The target is a uracil-DNA glycosylase-like domain-containing protein.

Target sequence: MRRIARVLVLGSMPGSASLHAHAYYAHPRNRFWPVMQQLLGIDADAPYDARLQQLAERGVGLWDVIGECARRGSLDAAIVPGSIVVNPLPERLATLPQLRLVVCNGSAAAQAWRRHVQPALSPPLTRLPVQAVPSTSPANAAWSLPRLCAAWQPVRDALR

Starting minibinder: MKIGEYLNFFSFGFWLLTVFVLDEKNGIEKIFSKSFDVTEKTTPEEIEKKRKEVQKELLKKIK

This is the structural model for those sequences.
Amino acid sequence: MRRIARVLVLGSMPGSASLHAHAYYAHPRNRFWPVMQQLLGIDADAPYDARLQQLAERGVGLWDVIGECARRGSLDAAIVPGSIVVNPLPERLATLPQLRLVVCNGSAAAQAWRRHVQPALSPPLTRLPVQAVPSTSPANAAWSLPRLCAAWQPVRDALR
Amino acid sequence: MKIGEYLNFFSFGFWLLTVFVLDEKNGIEKIFSKSFDVTEKTTPEEIEKKRKEVQKELLKKIK
């Protein structure tokens, strides 16, 4: 196995559709996979395992900031305050020597990163670029697929 | 109350086991996840053993 991720994409936590489907960004209207298709040539119609393999081959990893929580429904705003336990991201990031960029998919992920992850980082991880991008969630209705692809360009740029 | 679980392979050599609980009375989902490392040398039998260990750990959090 190789730890060759160059870009790590973080959500805040899995949505209900993803839990039930056992797959990241599984909601049929989530634009994550269409964005990855446009930027990186991922076959968004392929089976989930094949889509993950294609991301890995291009140096993209997926995870979330929050590893444990309670919530009412699937929206980040429904998370019960005080129930959050974050994933051990400082430890995992230390195992990714080729990592060039962390991308936070949406403002909830970005806020969770700033509040819970950034204070726990040590050099050289404190110099790692981190960028918030507009959420691919169908709830983010103002952002069309072309606008999302434009805003997500840092992923493609970091993989060059 | 329903308890579900699933196992995801992440592209960089680890698996994530997620256990979730649906509290139908309150419409609350409780989500617990933990990752564990897998290498090119890790057999399917070793993966299943680790999955069961992590599953047991996460299920203890459900009361």

Every structure and outcome here comes from computation, so higher or lower affinity is a prediction and never a measurement.

## Round 1: Position 12

Problem: What does Phe12Ile do in the binder's loop after strand 1?

Solution: Predicted affinity is much higher, and this design becomes the parent. Phe12 lay against the target's Gly61, whereas Ile12 meets Glu57. The binder repositions, bringing its Tyr6 against the target's Tyr24. The smaller, branched side chain may allow a better overall fit.

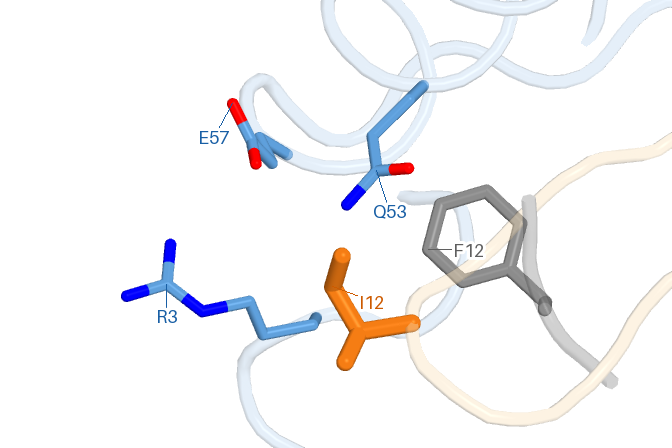
Phe12Ile near target Arg3, Gln53 and Glu57, with the old binder overlaid on the new pose (old side chain gray, new orange, target blue). Each close-up shows one of several predicted models, with close polar atoms joined by dashes; only those that persist from model to model count as bonds in the text.

## Round 2: Positions 6, 9 and 10

Problem: How do Tyr6Ser, Phe9Lys and Phe10Pro fare in strand 1 and its loop?

Solution: The design scores above the parent and replaces it. In another shift of pose, Ser6 gives up tyrosine's contacts with target Pro14, His22 and Tyr24 and hydrogen-bonds to the Leu19 backbone. Lys9 forms a salt bridge with target Asp49, while Pro10 takes over position 9's backbone bond to Leu62. No single substitution can claim the gain.

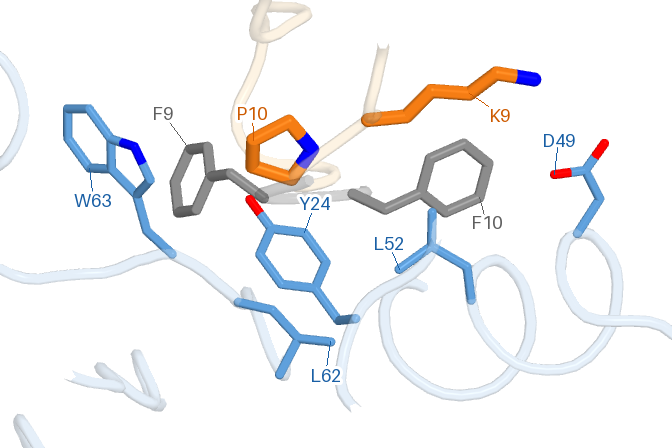
Phe10Pro and Phe9Lys, old binder overlaid, near target Tyr24, Asp49 and Leu62.

## Round 3: Positions 8 and 11

Problem: What follows from Asn8Met in strand 1 with Ser11Asn in the loop?

Solution: This is expected to be a stronger binder, and both substitutions carry forward. Asn8 touched target Ala23 and Tyr24 and hydrogen-bonded to Tyr48. Flexible, nonpolar Met8 loses that bond but extends to Pro14, Ser18, Leu19 and His22. Asn11 keeps serine's contact with target Leu52, reaches Ala56 and bonds to the backbones of Leu52 and Val60. Either change could offset the loss of Lys9's salt bridge.

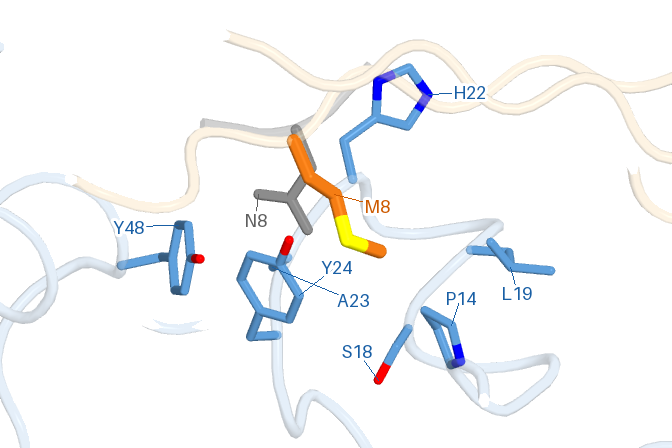
Asn8Met among target Pro14, Leu19, His22 and Tyr24.

## Round 4: Positions 5, 18 and 38

Problem: What happens with Glu5Asp, Thr18Arg and Val38Pro together?

Solution: Predicted affinity is much lower, so the parent stays. Asp5 loses the backbone bond to target His22. In strand 2, Arg18 trades threonine's contact with target Leu19 for a salt bridge to Asp64 and bonds to Ile66 and Gly67. Position 38 makes no lasting contact either way. Crowding by arginine or backbone strain from proline might be responsible.

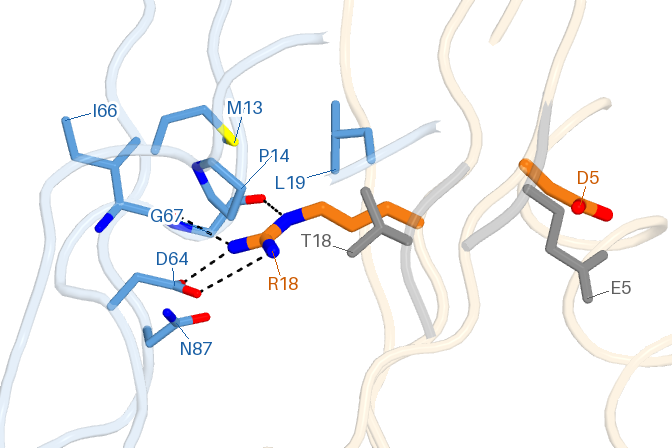
Thr18Arg and Glu5Asp with target Leu19, Asp64, Ile66 and Gly67.

## Round 5: Positions 31 and 36

Problem: How does strand 3 respond to Ile31Met and Phe36Leu?

Solution: The pair scores below the parent and is dropped. Met31 keeps the backbone pairing with target Cys69 but leaves Arg71 for Pro14 and Gly67. Leu36 loses phenylalanine's faint touch on target Arg92. Isoleucine's branching may support the strand better, though the two effects cannot be separated.

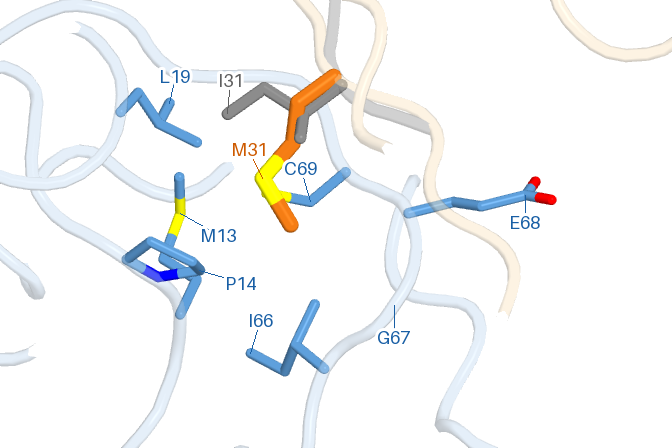
Ile31Met beside target Met13, Pro14, Gly67 and Cys69.

## Round 6: Position 5

Problem: What does Glu5Asp do alone?

Solution: Predicted affinity is about the same, and the parent is kept. Asp5 only grazes target Leu19 and His22, so Glu5's backbone bond to His22 seems dispensable. This points to the other substitutions, or the combination, as the problem in round 4.

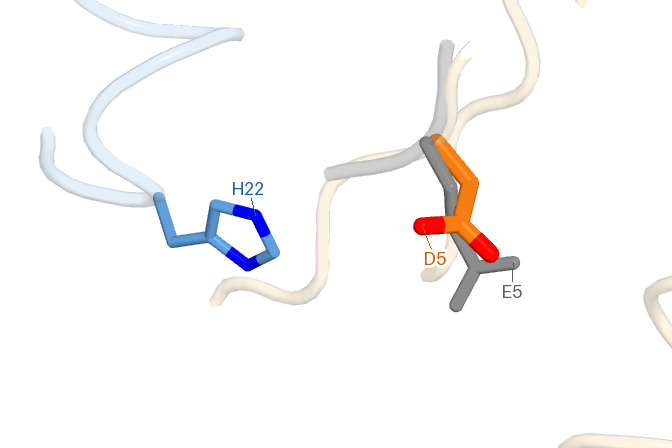
Glu5Asp next to target His22.

## Round 7: Position 7

Problem: What is the effect of Leu7His in strand 1?

Solution: The variant is expected to be a much weaker binder and is set aside. Leu7's backbone bond to target His22 disappears, and the binder's loop loses contacts with target Leu52 and Leu62. Leucine may help hold this stretch in place in a way a polar ring cannot.

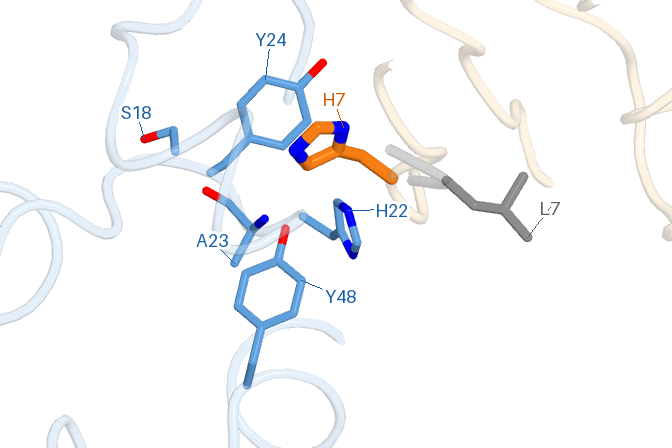
Leu7His, old binder overlaid, near target His22, Ala23 and Tyr24.

## Round 8: Positions 5 and 29

Problem: What comes of replacing two acids through Glu5Val and Glu29Phe?

Solution: Predicted affinity is lower, and neither is kept. Val5 only brushes target His22. Phe29 still pairs with the backbone of target Arg71 and reaches Gly73, Ser74 and Leu75, but cannot form glutamate's salt bridge to Arg71. That charge pair may matter more than the added surface.

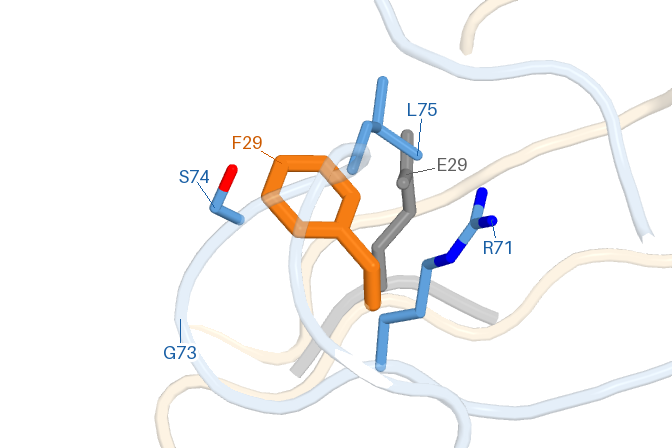
Glu29Phe with target Arg71, Gly73, Ser74 and Leu75.

## Round 9: Position 32

Problem: How does Phe32Trp fare in strand 3?

Solution: It scores level with the parent, which stays. Both rings rest against target Glu68, so the larger one apparently adds little. A new contact between the binder's Glu40 and target Arg2 brings no clear benefit.

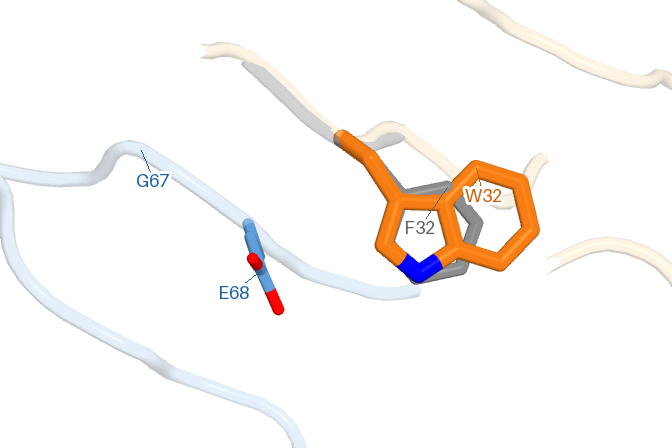
Phe32Trp beside target Gly67 and Glu68.

## Round 10: Positions 9 and 10

Problem: What do Lys9Tyr and Pro10Glu do to the loop?

Solution: A weaker binder is expected, so the parent remains. Tyr9 barely reaches target Leu52, which lysine lay against. Glu10 bonds to target Tyr24 and touches Trp63 but loses proline's backbone bond to Leu62, and the binder's Ile12 leaves Trp63. Proline's rigidity may help shape this loop.

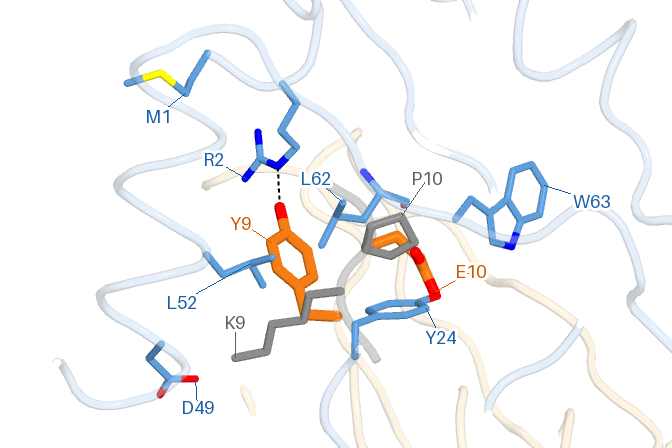
Pro10Glu and Lys9Tyr near target Tyr24, Leu52, Leu62 and Trp63.

## Round 11: Positions 33 and 40

Problem: What results from Ser33Arg in strand 3 with Glu40Asp further along?

Solution: The design scores below the parent and is discarded. Arg33 gains a salt bridge to target Asp64 and bonds to Ile66 and Gly67, but serine's backbone-to-backbone pairing with Gly67 is gone. Asp40 loses a marginal contact with target Arg2. Arginine may be too bulky where these strands meet.

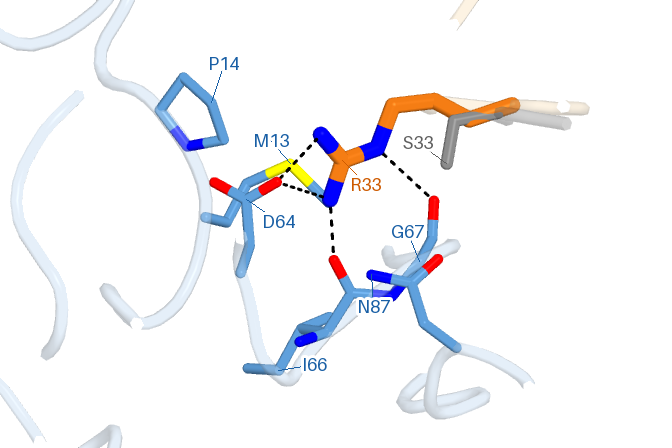
Ser33Arg with target Asp64, Ile66 and Gly67.

## Round 12: Position 8

Problem: How does Met8Tyr compare with the parent?

Solution: Predicted affinity is far lower, and methionine stays. Met8 nestled among target Pro14, Ser18, Leu19, His22, Ala23 and Tyr24, whereas Tyr8 only skims Tyr24 and Leu52. The binder shifts and its Ser6 leaves target Leu19. A rigid ring probably cannot follow the contours that methionine fills.

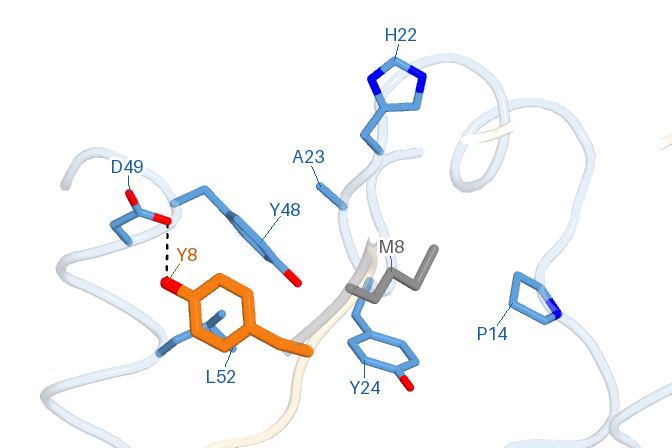
Met8Tyr near target Pro14, His22, Tyr24 and Leu52.

## Round 13: Positions 7, 12 and 27

Problem: What is the combined effect of Leu7Glu, Ile12Ser and Gly27Met?

Solution: This set scores far below the parent and is not kept. The pose moves, although Glu7 retains the backbone bond to target His22. Ser12 abandons isoleucine's hydrophobic contacts with target Leu8, Trp63 and Leu96, and Met27 loses glycine's light touch on Arg71 and Arg72. Uncovering that nonpolar patch is one plausible cost.

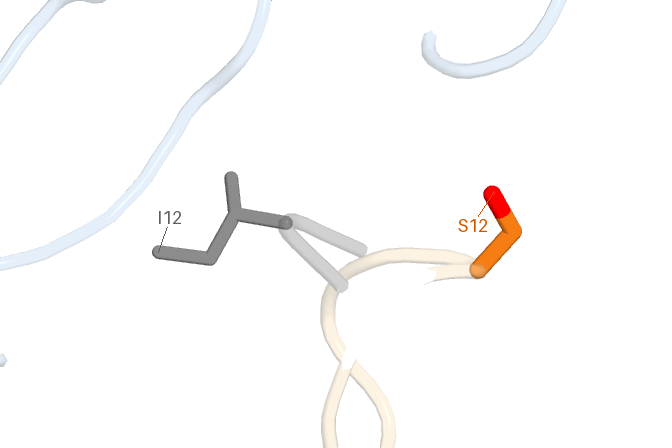
Ile12Ser, old binder overlaid, with no target residue close enough to draw.

## Round 14: Positions 6 and 33

Problem: What happens when Ser6Gln accompanies Ser33Arg?

Solution: The result is expected to be a much weaker binder, leaving the parent in place. Gln6 touches target Leu19 and His22 but lacks serine's bond to the Leu19 backbone, and the binder's Glu5 and Leu7 lose their bonds to His22. Arg33 again reaches target Asp64, this time keeping the Gly67 pairing. Both sites may prefer small side chains.

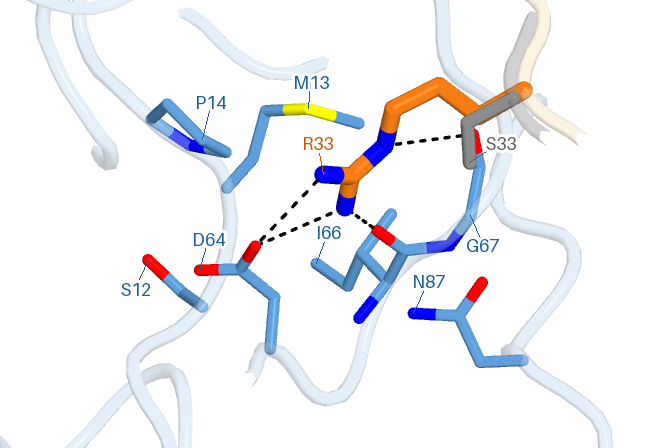
Ser33Arg near target Met13, Pro14, Asp64 and Gly67.

## Round 15: Positions 11 and 30

Problem: How do Asn11Pro in the loop and Lys30Arg in strand 3 fare?

Solution: Predicted affinity is essentially unchanged, and the parent stands. Pro11 gives up asparagine's hydrogen bonds but still lies against target Leu52 and Ala56, adding Gly61. Arg30, like lysine, hardly contacts target Cys69 and Ala70. Fit at position 11 may compensate for the missing bonds.

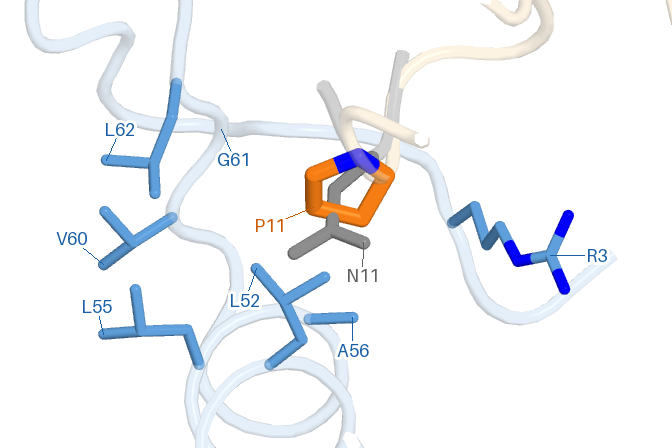
Asn11Pro among target Leu52, Ala56, Val60 and Gly61.

## Round 16: Position 33

Problem: What does Ser33Asn do by itself?

Solution: It scores below the parent, so serine stays. Asn33 keeps the backbone pairing with target Gly67 but loses serine's side-chain bond to it. Taken with the arginine variants, this suggests that a compact hydroxyl suits the site best.

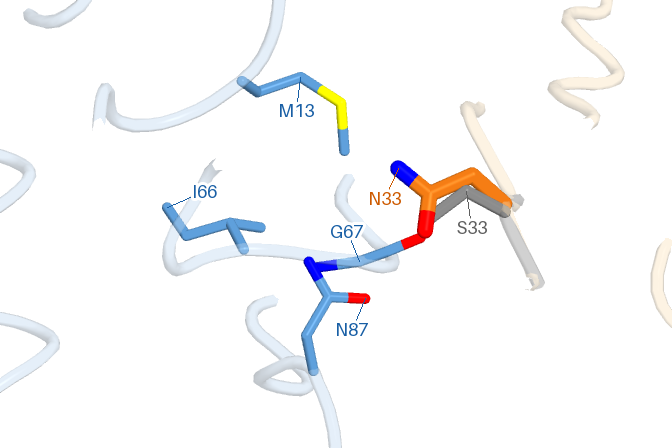
Ser33Asn beside target Met13, Ile66 and Gly67.

## Round 17: Positions 5, 6 and 29

Problem: What follows from Glu5Thr, Ser6Thr and Glu29Asp?

Solution: Predicted affinity is much lower, and the parent is retained. Thr5 loses the bond to target His22, while Thr6 preserves the one to Leu19. Asp29 keeps the backbone pairing with target Arg71 but not the salt bridge, perhaps because it is too short. The threonines may also contribute, since the binder's Met8 leaves target Leu19.

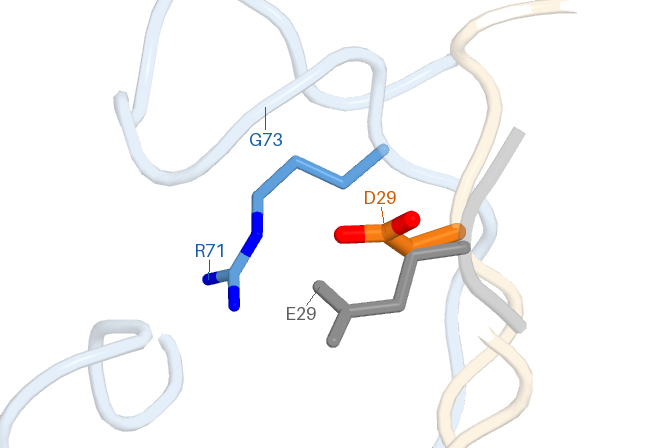
Glu29Asp with target Arg71 and Gly73.

## Round 18: Positions 6, 28 and 36

Problem: How does the binder respond to Ser6Ile, Ile28Glu and Phe36Glu?

Solution: It scores far below the parent, and none is adopted. Ile6 loses the bond to target Leu19 and moves onto Pro14, His22 and Tyr24 as the pose shifts. Glu28 exchanges contact with target Ala70 for a salt bridge to Arg72, and Glu36 makes no stable contact. Ile6 may be competing with the binder's Met8, which loses target Pro14 and Ser18.

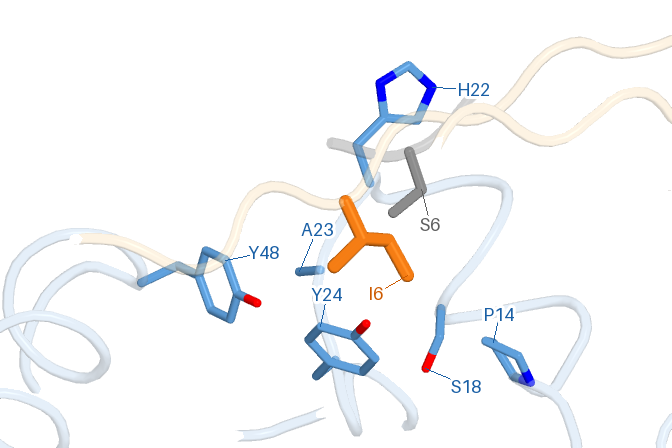
Ser6Ile, old binder overlaid, near target Pro14, His22 and Tyr24.

## What this target wants

The best design is the one from round 3, carrying Tyr6Ser, Asn8Met, Phe9Lys, Phe10Pro, Ser11Asn and Phe12Ile. Its predicted affinity is far higher than the starting design's, and its interface is modelled with confidence.

Final sequence: MKIGESLMKPNIGFWLLTVFVLDEKNGIEKIFSKSFDVTEKTTPEEIEKKRKEVQKELLKKIK

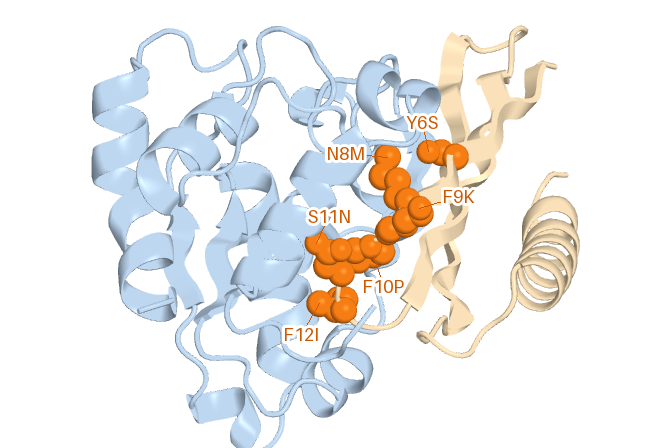
The final complex, target pale blue and binder pale orange, with side chains changed from the start as orange spheres.

In the binder's first strand and loop, the predictions favor flexible, nonpolar methionine at 8 for the target surface from Pro14 to Tyr24, isoleucine at 12 for target Leu8, Trp63 and Leu96, and leucine at 7. Small, polar Ser6 and rigid Pro10 also appear useful, though neither was changed alone.

Along strand 3, they favor backbone pairing with target Arg71, Cys69 and Gly67, supported by a long acid at binder position 29, probably isoleucine at 31, and serine at 33. The binder's Phe14 also covers target Trp63 and Arg92, while its Asp37 and Lys61 form salt bridges with Arg92 and Glu68, but these positions were never varied.

Aspartate at 5, tryptophan at 32, and proline at 11 with arginine at 30 are predicted to be tolerated. The predictions argue against histidine at 7, aromatic rings at 8 or 12, and larger residues at 33. New salt bridges are no guarantee either, as every design that reached target Asp64 or Arg72 with one scored below its parent.